Client: What is the target?

Consultant: It is a heavy-metal-associated domain-containing protein from Chitinophagaceae, possibly just one domain of it. Every structure and binding effect discussed here is predicted, and none is measured.

Client: These are the sequences.

Target: MKQYTFIINGMGGDHCVNVIKTILSKQQGVTIHEVEQGKATISIDESLNSNENVIAAIEKMGYKVVR

Starting antibody Fv: VH: QVQLPESGPRLVKPSETLSLTCSVSGESSISNIAGFTWIRQHPGKGLEWIGNILRSGSTYYSPSLKTRLTISIDTSKNQFYLRLNSATAADTAVYYCARDPDRSGGENPLYFSLAVWGQGTTVTVSS VL: DIVMTQSPLSLPVTPGEPASISCRSSQSFDEGDGIILIDWYLQKPGQSPQLLIYLLDFRASGVPDRFSGSGSGTYFTLKISRVEAEDVGVYYCMQLREGIITFGQGTKVEIK

Predicted structure:
């Protein structure tokens, strides 16, 4: 398990926070630690998923992860 | 909460263009809101989606209306617009504008929840 | 084309009774990256619609906890644990997919 903190542009208030939580909850091997406006902290089991796949899922919904 | 008043002519003759304006009032700038939606409701009927416009100018239209429909935005006036060409009696309805509640800076989200609605305006197409 | 079918279309209730409204999508989304957004809206008599539930089961700001959403696959449910007089109106489910919004036909909840 490796921990990541994503800085995410395009998030507004609680509605966007709940959308990001929903996206992350559908990712295999992802444990959500915190999601707040502009930031998500997660752990990824890298035998099951990758940070690139998780970032792609977030960006498909119109958000932008700062790299 | 941002109030979204709809305005425009309430009586439209057949074959003319139905034109409506939705204004974003208060301290908000339309440029800080991700997307906007037009919905209509025919007398005694349910809600019918017309189309969306995102802050970027990207549009999504109901397939049944697409050939007659233009939705546009003017960020300098805090307004967005509906134009429906070649109006018929079947276009008689209450027209609502609605938007996502979040002020999402920068990005163009692909989803909407319609958390803020205008009061609606009745448009009659009389023949 | 996605069709959202609500049941029942008319729901007379006595205040204090529970109520349940279902919504069925004509399409099963068995794969892909798309997130299917299911919302519920209430239109009270003489008013504009208002958001009740978004993302299947999140209550919008100010919505009482007697309202709950649930579902999976092609079936979704709105429950009111104890109907109050202020809850009368027409309830709509809504799906958004690939920029397209589809409403159910509505369920009229009224006091009998």

Where is the site?

Consultant: Numbering runs sequentially along each chain, not by an antibody scheme. The site spans the target's helical stretches around H15 to I23 and K60 to M61, plus adjoining loops. The antibody meets it with heavy-chain CDR-H3 and light-chain CDR-L1, CDR-L2 and framework Y54. Each trial alters the best design so far, the template.

Client: The first trial combines heavy-chain R103D and F112N in CDR-H3 with light-chain G34E in CDR-L1. Of the old residues, only R103 reaches the target, grazing G12. What is the predicted binding consequence?

Consultant: Improvement. Heavy-chain D103 packs against target G12, N112 makes no lasting contact, and light-chain E34 brushes target K26, although light-chain D33 loses its salt bridge to target K60. A short side chain may fit the glycine-rich loop better, but the credit is shared. All three substitutions enter the template.

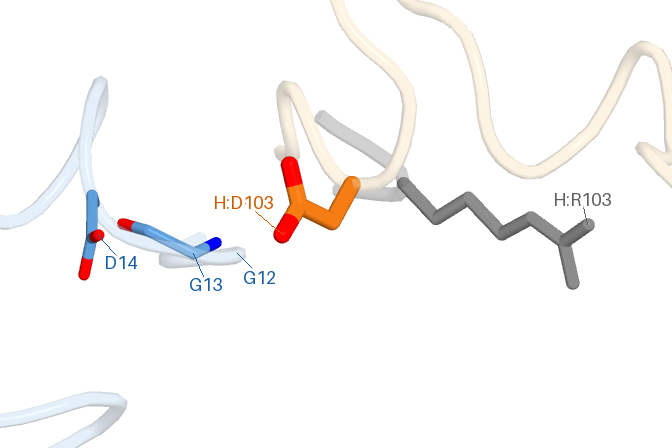
Heavy-chain R103D beside target G12, G13 and D14, with the old side chain gray, the new one orange and target residues blue. Only one of the repeated predictions is pictured each time, with dashes for its possible hydrogen bonds; the text follows the consensus of the predictions, so the two can differ.

Client: Take heavy-chain D103E with light-chain I35L and Y54H. D103 rests on target G12, I35 on T22, I23 and M61, and Y54 on H15 while hydrogen-bonding to N18. Is this expected to enhance or reduce affinity?

Consultant: It is expected to reduce it, so the template stays. The new residues keep those partners, and light-chain H54 even adds a hydrogen bond to target H15. The contacts don't explain the decline.

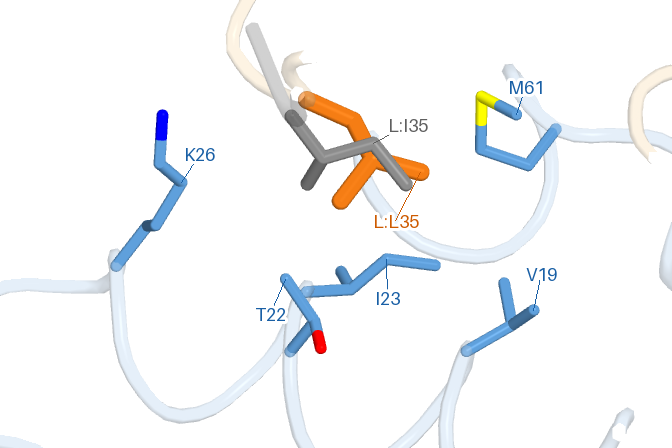
Light-chain I35L beside target T22, I23 and M61.

Client: Heavy-chain S113 now has no stable contact, and light-chain D33 hydrogen-bonds to target Q27. What are S113A and D33N likely to do to binding?

Consultant: Likely enhance it, and both are kept. Heavy-chain A113 grazes target H15, while light-chain N33 only skims K26 and Q27. Heavy-chain L110 gains a backbone-to-backbone hydrogen bond with target M61, and light-chain I35 reaches target K26, suggesting a snugger overall fit.

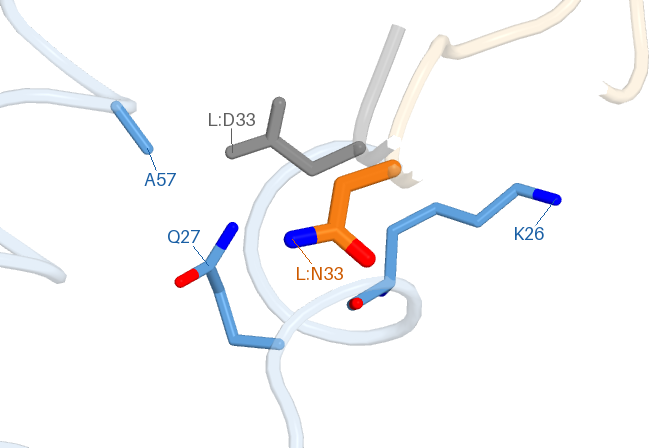
Light-chain D33N near target K26 and Q27.

Client: In light-chain CDR-L2, L55 lies against target N18, V19 and T22, and F58 against N18. Does predicted binding survive L55R and F58L intact?

Consultant: No, it weakens sharply, and both are dropped. No reliable bound arrangement emerges. Arginine may be too long and charged for the spot over target V19, though losing the aromatic ring could also matter.

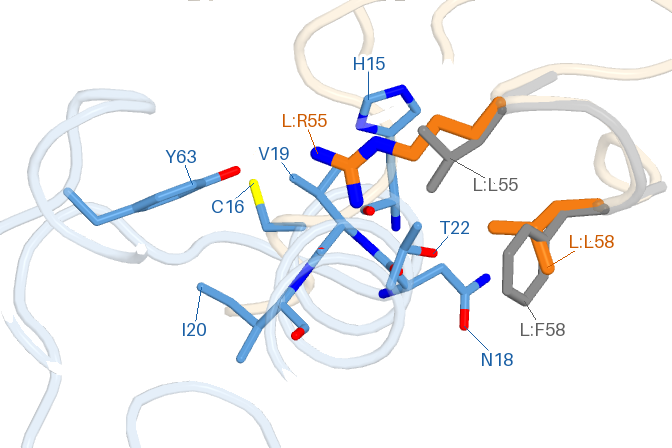
Light-chain L55R and F58L laid onto the earlier design's pose, near target N18, V19 and T22.

Client: Heavy-chain G105 skims target G10, G12 and C16, and L110 holds M61 by packing and a backbone bond. Light-chain E34 brushes target K26. With G105T, L110W and E34D, would binding get stronger?

Consultant: No, it is predicted to weaken, so the template stands. Heavy-chain T105 grazes only target G10, and W110 packs on M61 without the backbone bond, perhaps because of its bulk. Light-chain D34 gains a salt bridge to target K60, and heavy-chain N108 packs and hydrogen-bonds with target M61, apparently without compensating.

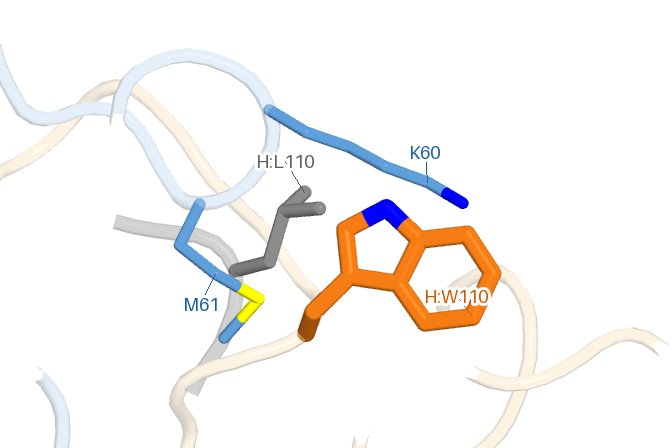
Heavy-chain L110W beside target K60 and M61.

Client: Consider heavy-chain G106P and N112F with light-chain F58Y. G106 shares a backbone hydrogen bond with target G10, N112 grazes H15, and F58 packs against N18. Your prediction?

Consultant: Improvement. Heavy-chain P106 trades that bond for packing against target G10, G62 and Y63, and D102 gains packing on G12 and G13. Proline may stiffen CDR-H3 in a useful shape, though its effect isn't isolated. Light-chain Y58 stays on target N18, and the restored heavy-chain F112 has no lasting contact. All three carry forward.

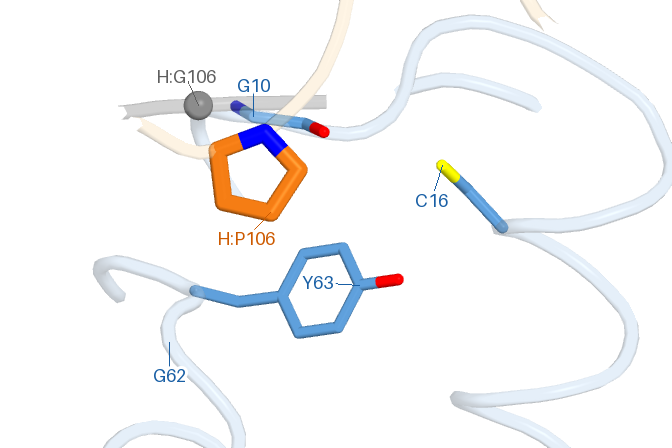
Heavy-chain G106P among target G10, G62 and Y63.

Client: Heavy-chain D102 sits on target G12 and G13 and hydrogen-bonds to the C16 backbone, while S104 skims G12 and C16. Light-chain L55 covers target N18 and V19. Are D102N, S104D and L55R expected to enhance or reduce affinity?

Consultant: They are expected to reduce it greatly, and none is kept. Again no trustworthy complex is predicted. Light-chain L55R is common to both collapses, making it the main suspect, though it never appears alone.

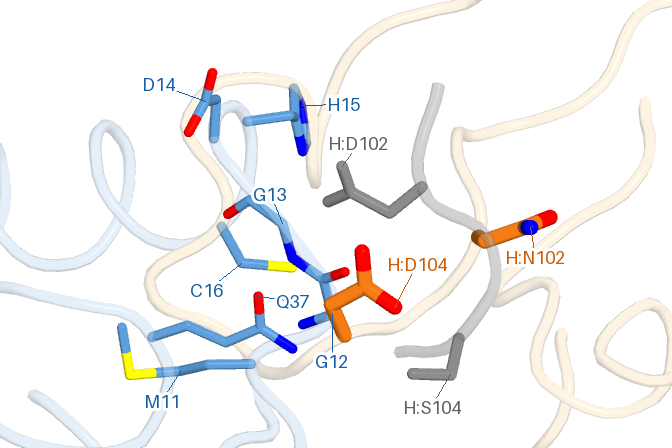
Heavy-chain D102N and S104D laid onto the earlier design's pose, near target G12, G13 and C16.

Client: Heavy-chain P101 packs against target H15, and G105 just reaches G10. What are P101T and G105N likely to do to binding?

Consultant: Likely diminish it severely, so the template stays. Neither new residue holds a contact, the binder shifts, and heavy-chain D102 and P106 lose their packing on target G12, G13 and G10. Proline and glycine have unusual backbone preferences, so replacing them may reshape CDR-H3.

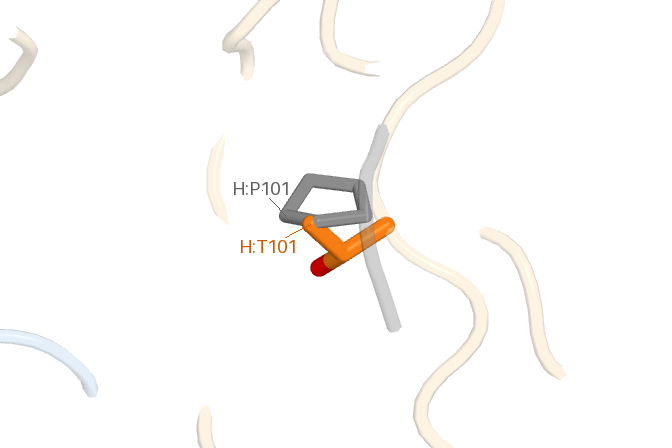
Heavy-chain P101T, with the old binder laid onto the new pose and no target residue close enough to draw.

Client: Neither light-chain A60 in CDR-L2 nor E98 in CDR-L3 has a steady target contact. Does predicted binding survive A60D and E98D intact?

Consultant: Yes, and it improves, so both join the template. Light-chain D60 hydrogen-bonds to target H15, while D98 remains out of contact. Heavy-chain A113 now packs on target H15, L110 reaches K60, and D102 swaps packing on G13 for a bond to its backbone. A carboxylate suits a histidine partner, making A60D the likelier contributor.

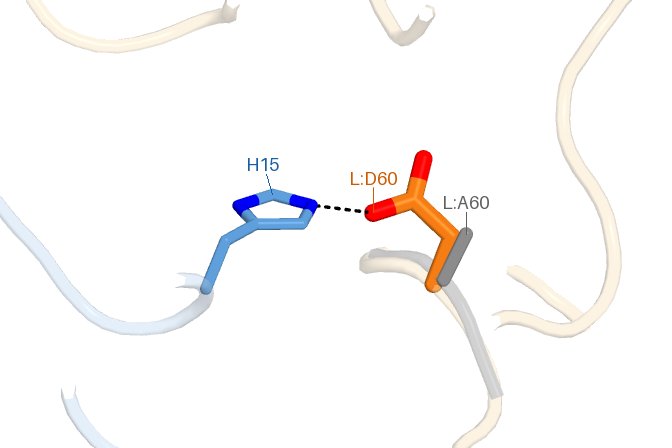
Light-chain A60D beside target H15.

Client: Heavy-chain S104 grazes target G12, P109 grazes M61 and G62, and A113 rests on H15. With S104R, P109A and A113G, would binding get stronger?

Consultant: No, it is predicted to weaken greatly, and they are discarded. None of the new residues keeps a contact. Heavy-chain D103 replaces D102 on target G12 and G13, and P106 leaves G10. Losing a proline and adding a glycine may loosen the loop.

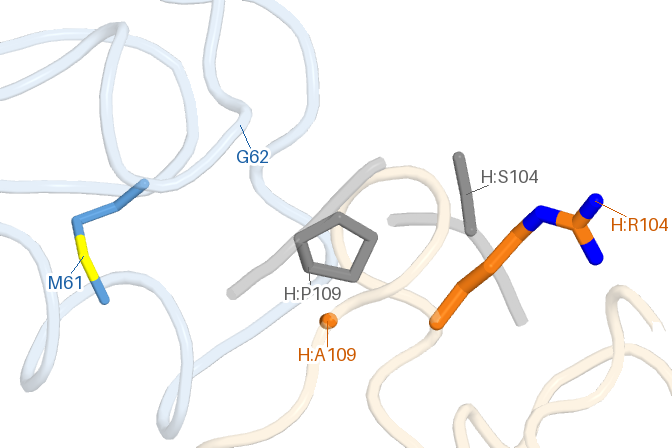
Heavy-chain P109A and S104R, with target M61 and G62.

Client: Heavy-chain D102 packs on target G12 and bonds to the G13 backbone, and light-chain D60 bonds to target H15. What is predicted for D102V and D60G?

Consultant: Decline. Heavy-chain V102 still meets target G12, but neither new side chain can hydrogen-bond, which plausibly explains the loss. Heavy-chain L110 also slips off target K60, and A113 off H15. The template keeps both aspartates.

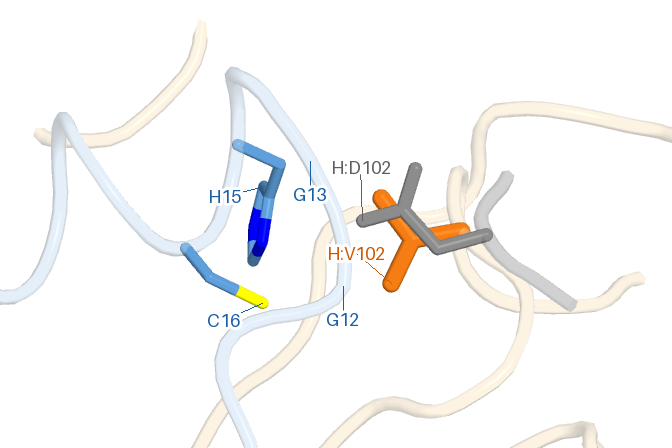
Heavy-chain D102V beside target G12 and G13.

Client: Heavy-chain L110 packs on target K60 and M61 and bonds to the M61 backbone. Light-chain G32 skims target K26. Are L110V and G32Y expected to enhance or reduce affinity?

Consultant: They are expected to do neither, so the template is unchanged. Heavy-chain V110 loses target K60 but keeps both interactions with M61, which may be what counts. Light-chain Y32 finds no stable partner, and I35 loses target K26.

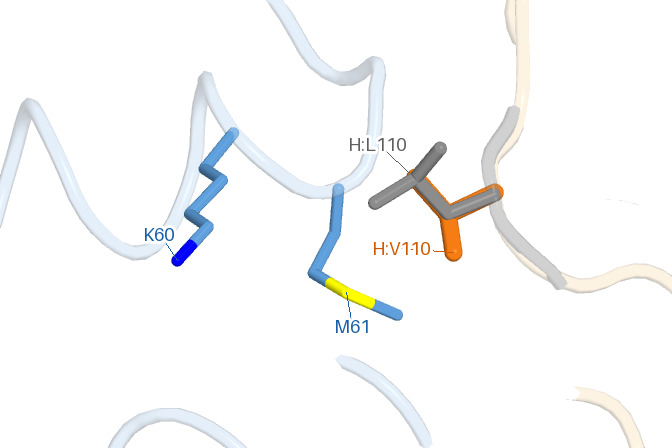
Heavy-chain L110V beside target K60 and M61.

Client: Heavy-chain S104 brushes target G12, and light-chain N33 brushes K26 and Q27. What are S104E and N33D likely to do to binding?

Consultant: Likely nothing, and neither is adopted. Heavy-chain E104 only skims target G10 and G12, while light-chain D33 regains its hydrogen bond to Q27. Both positions seem peripheral, hinting that the earlier gain owed more to heavy-chain S113A than to light-chain D33N.

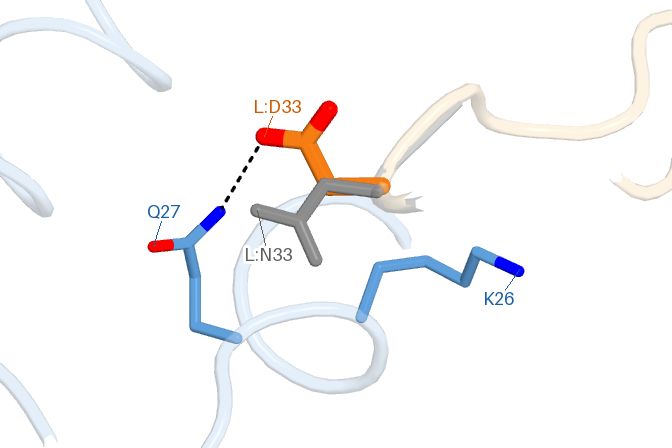
Light-chain N33D near target K26 and Q27.

Client: Heavy-chain P109 lightly touches target M61 and G62, and light-chain D60 bonds to target H15. Does predicted binding survive P109V and D60A intact?

Consultant: No, it weakens markedly, so the template holds. Light-chain A60 loses the bond, and heavy-chain V109 only grazes target M61 and Y63. Heavy-chain L110 stops packing on target K60 and M61, and A113 on H15. The proline may position its neighbor, compounding the loss of the aspartate.

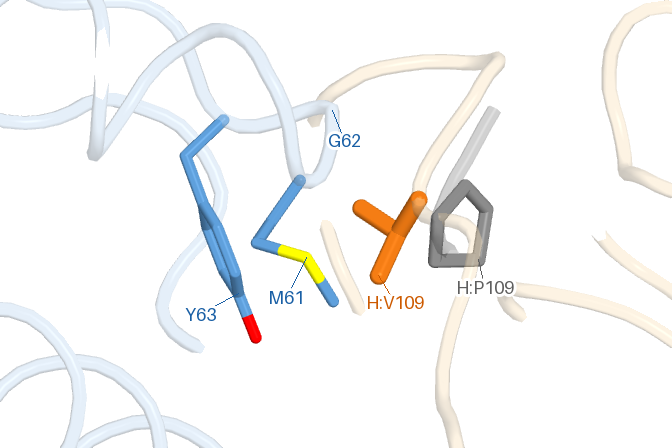
Heavy-chain P109V near target M61, G62 and Y63.

Client: Heavy-chain N108 skims target M61 and G62, and light-chain L55 covers N18 and V19. With N108L and L55M, would binding get stronger?

Consultant: No, it is predicted to be much weaker, and both are dropped. Heavy-chain L108 barely reaches target M61. Light-chain M55 adds packing on target T22, and Y58 a hydrogen bond to it. However, heavy-chain D103 displaces D102 at target G13, and P106 leaves G10, so a rearranged CDR-H3 may outweigh those gains.

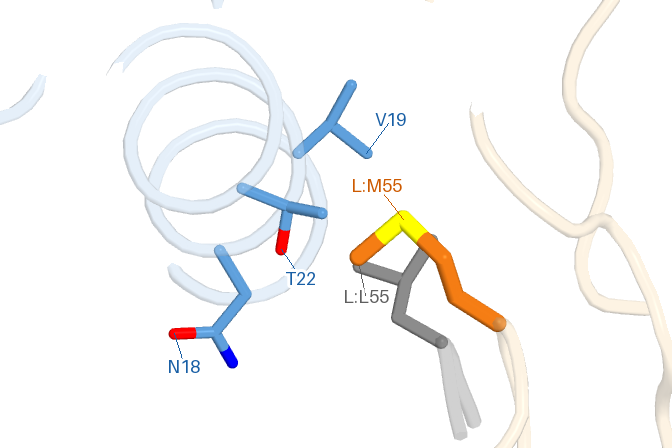
Light-chain L55M against target N18, V19 and T22.

Client: Light-chain E34 brushes target K26, while Y54 packs on H15 and N18 and hydrogen-bonds to N18. In a word or two, what is predicted for E34I and Y54F?

Consultant: Steep decline. Light-chain I34 packs on target K26, and F54 keeps its packing but lacks the hydroxyl that bonded to N18, a plausible cause. Light-chain L55 also loses target N18, and heavy-chain P106 loses G10, although D102 gains bonds to the H15 and C16 backbones. The template stays.

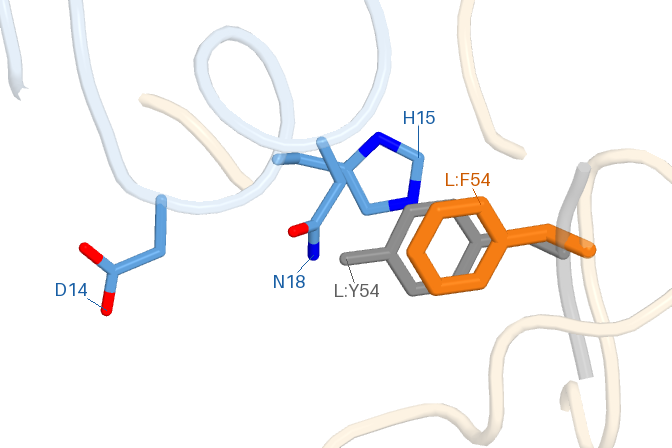
Light-chain Y54F beside target H15 and N18.

Client: Heavy-chain P106 packs on target G10, G62 and Y63, and N108 skims M61 and G62. Light-chain I35 spans target T22, I23, K26 and M61. Are P106I, N108I and I35P expected to enhance or reduce affinity?

Consultant: They are expected to reduce it greatly, and none is kept. Heavy-chain I106 only grazes target G10, and I108 only M61. Light-chain P35 retains just target T22 and I23, and heavy-chain L110 and A113 lose K60 and H15. Light-chain E34 gains a salt bridge to target K60, but the lost packing probably dominates.

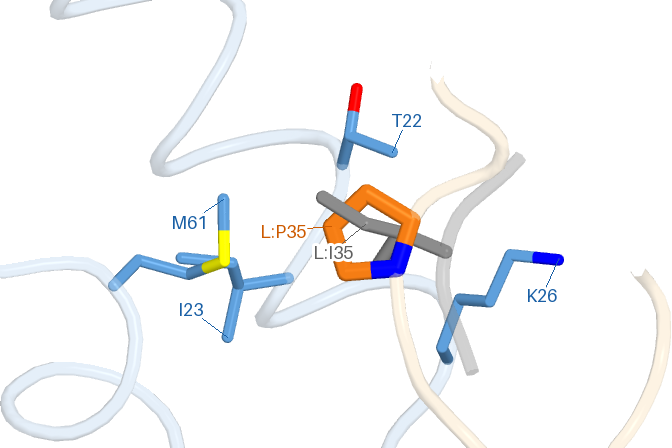
Light-chain I35P with target T22, I23, K26 and M61.

Client: Which design is best overall?

Consultant: The template from the ninth trial, predicted to bind far better than the start, with a confidently modelled interface. It carries heavy-chain R103D, G106P and S113A, and light-chain D33N, G34E, F58Y, A60D and E98D.

Final design: VH: QVQLPESGPRLVKPSETLSLTCSVSGESSISNIAGFTWIRQHPGKGLEWIGNILRSGSTYYSPSLKTRLTISIDTSKNQFYLRLNSATAADTAVYYCARDPDDSGPENPLYFALAVWGQGTTVTVSS VL: DIVMTQSPLSLPVTPGEPASISCRSSQSFDEGNEIILIDWYLQKPGQSPQLLIYLLDYRDSGVPDRFSGSGSGTYFTLKISRVEAEDVGVYYCMQLRDGIITFGQGTKVEIK

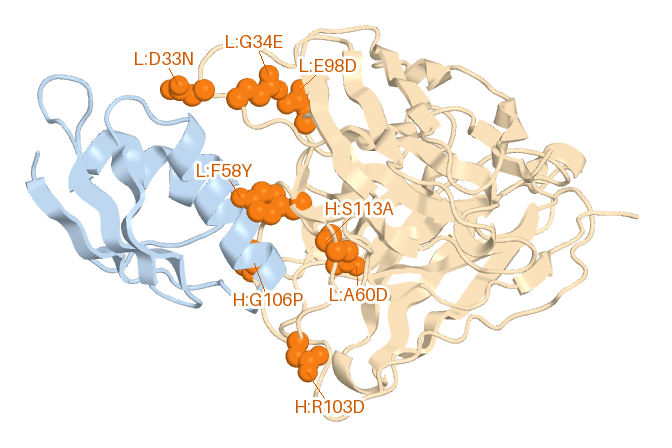
The final complex, with the target pale blue, the binder pale orange and side chains that differ from the start as orange spheres.

Client: What does this target want from a binder?

Consultant: The predictions favor surrounding target H15 with compact heavy-chain P101 and A113, aromatic light-chain Y54, and a hydrogen-bonding aspartate at light-chain 60. Target N18 suits the hydroxyl of light-chain Y54 and an aromatic ring at light-chain 58.

Target V19, I23 and M61 call for hydrophobic cover from light-chain L55 and I35, heavy-chain Y111, and leucine or valine at heavy-chain 110 with its backbone bond intact. Around target G10 to G13, the predictions favor heavy-chain D102 and P106 in a CDR-H3 that keeps its prolines, G105 and N108.

They argue against arginine at light-chain 55, tryptophan at heavy-chain 110, and trading established packing for a salt bridge to target K60. Because the substitutions come in groups, each single-position preference remains an inference.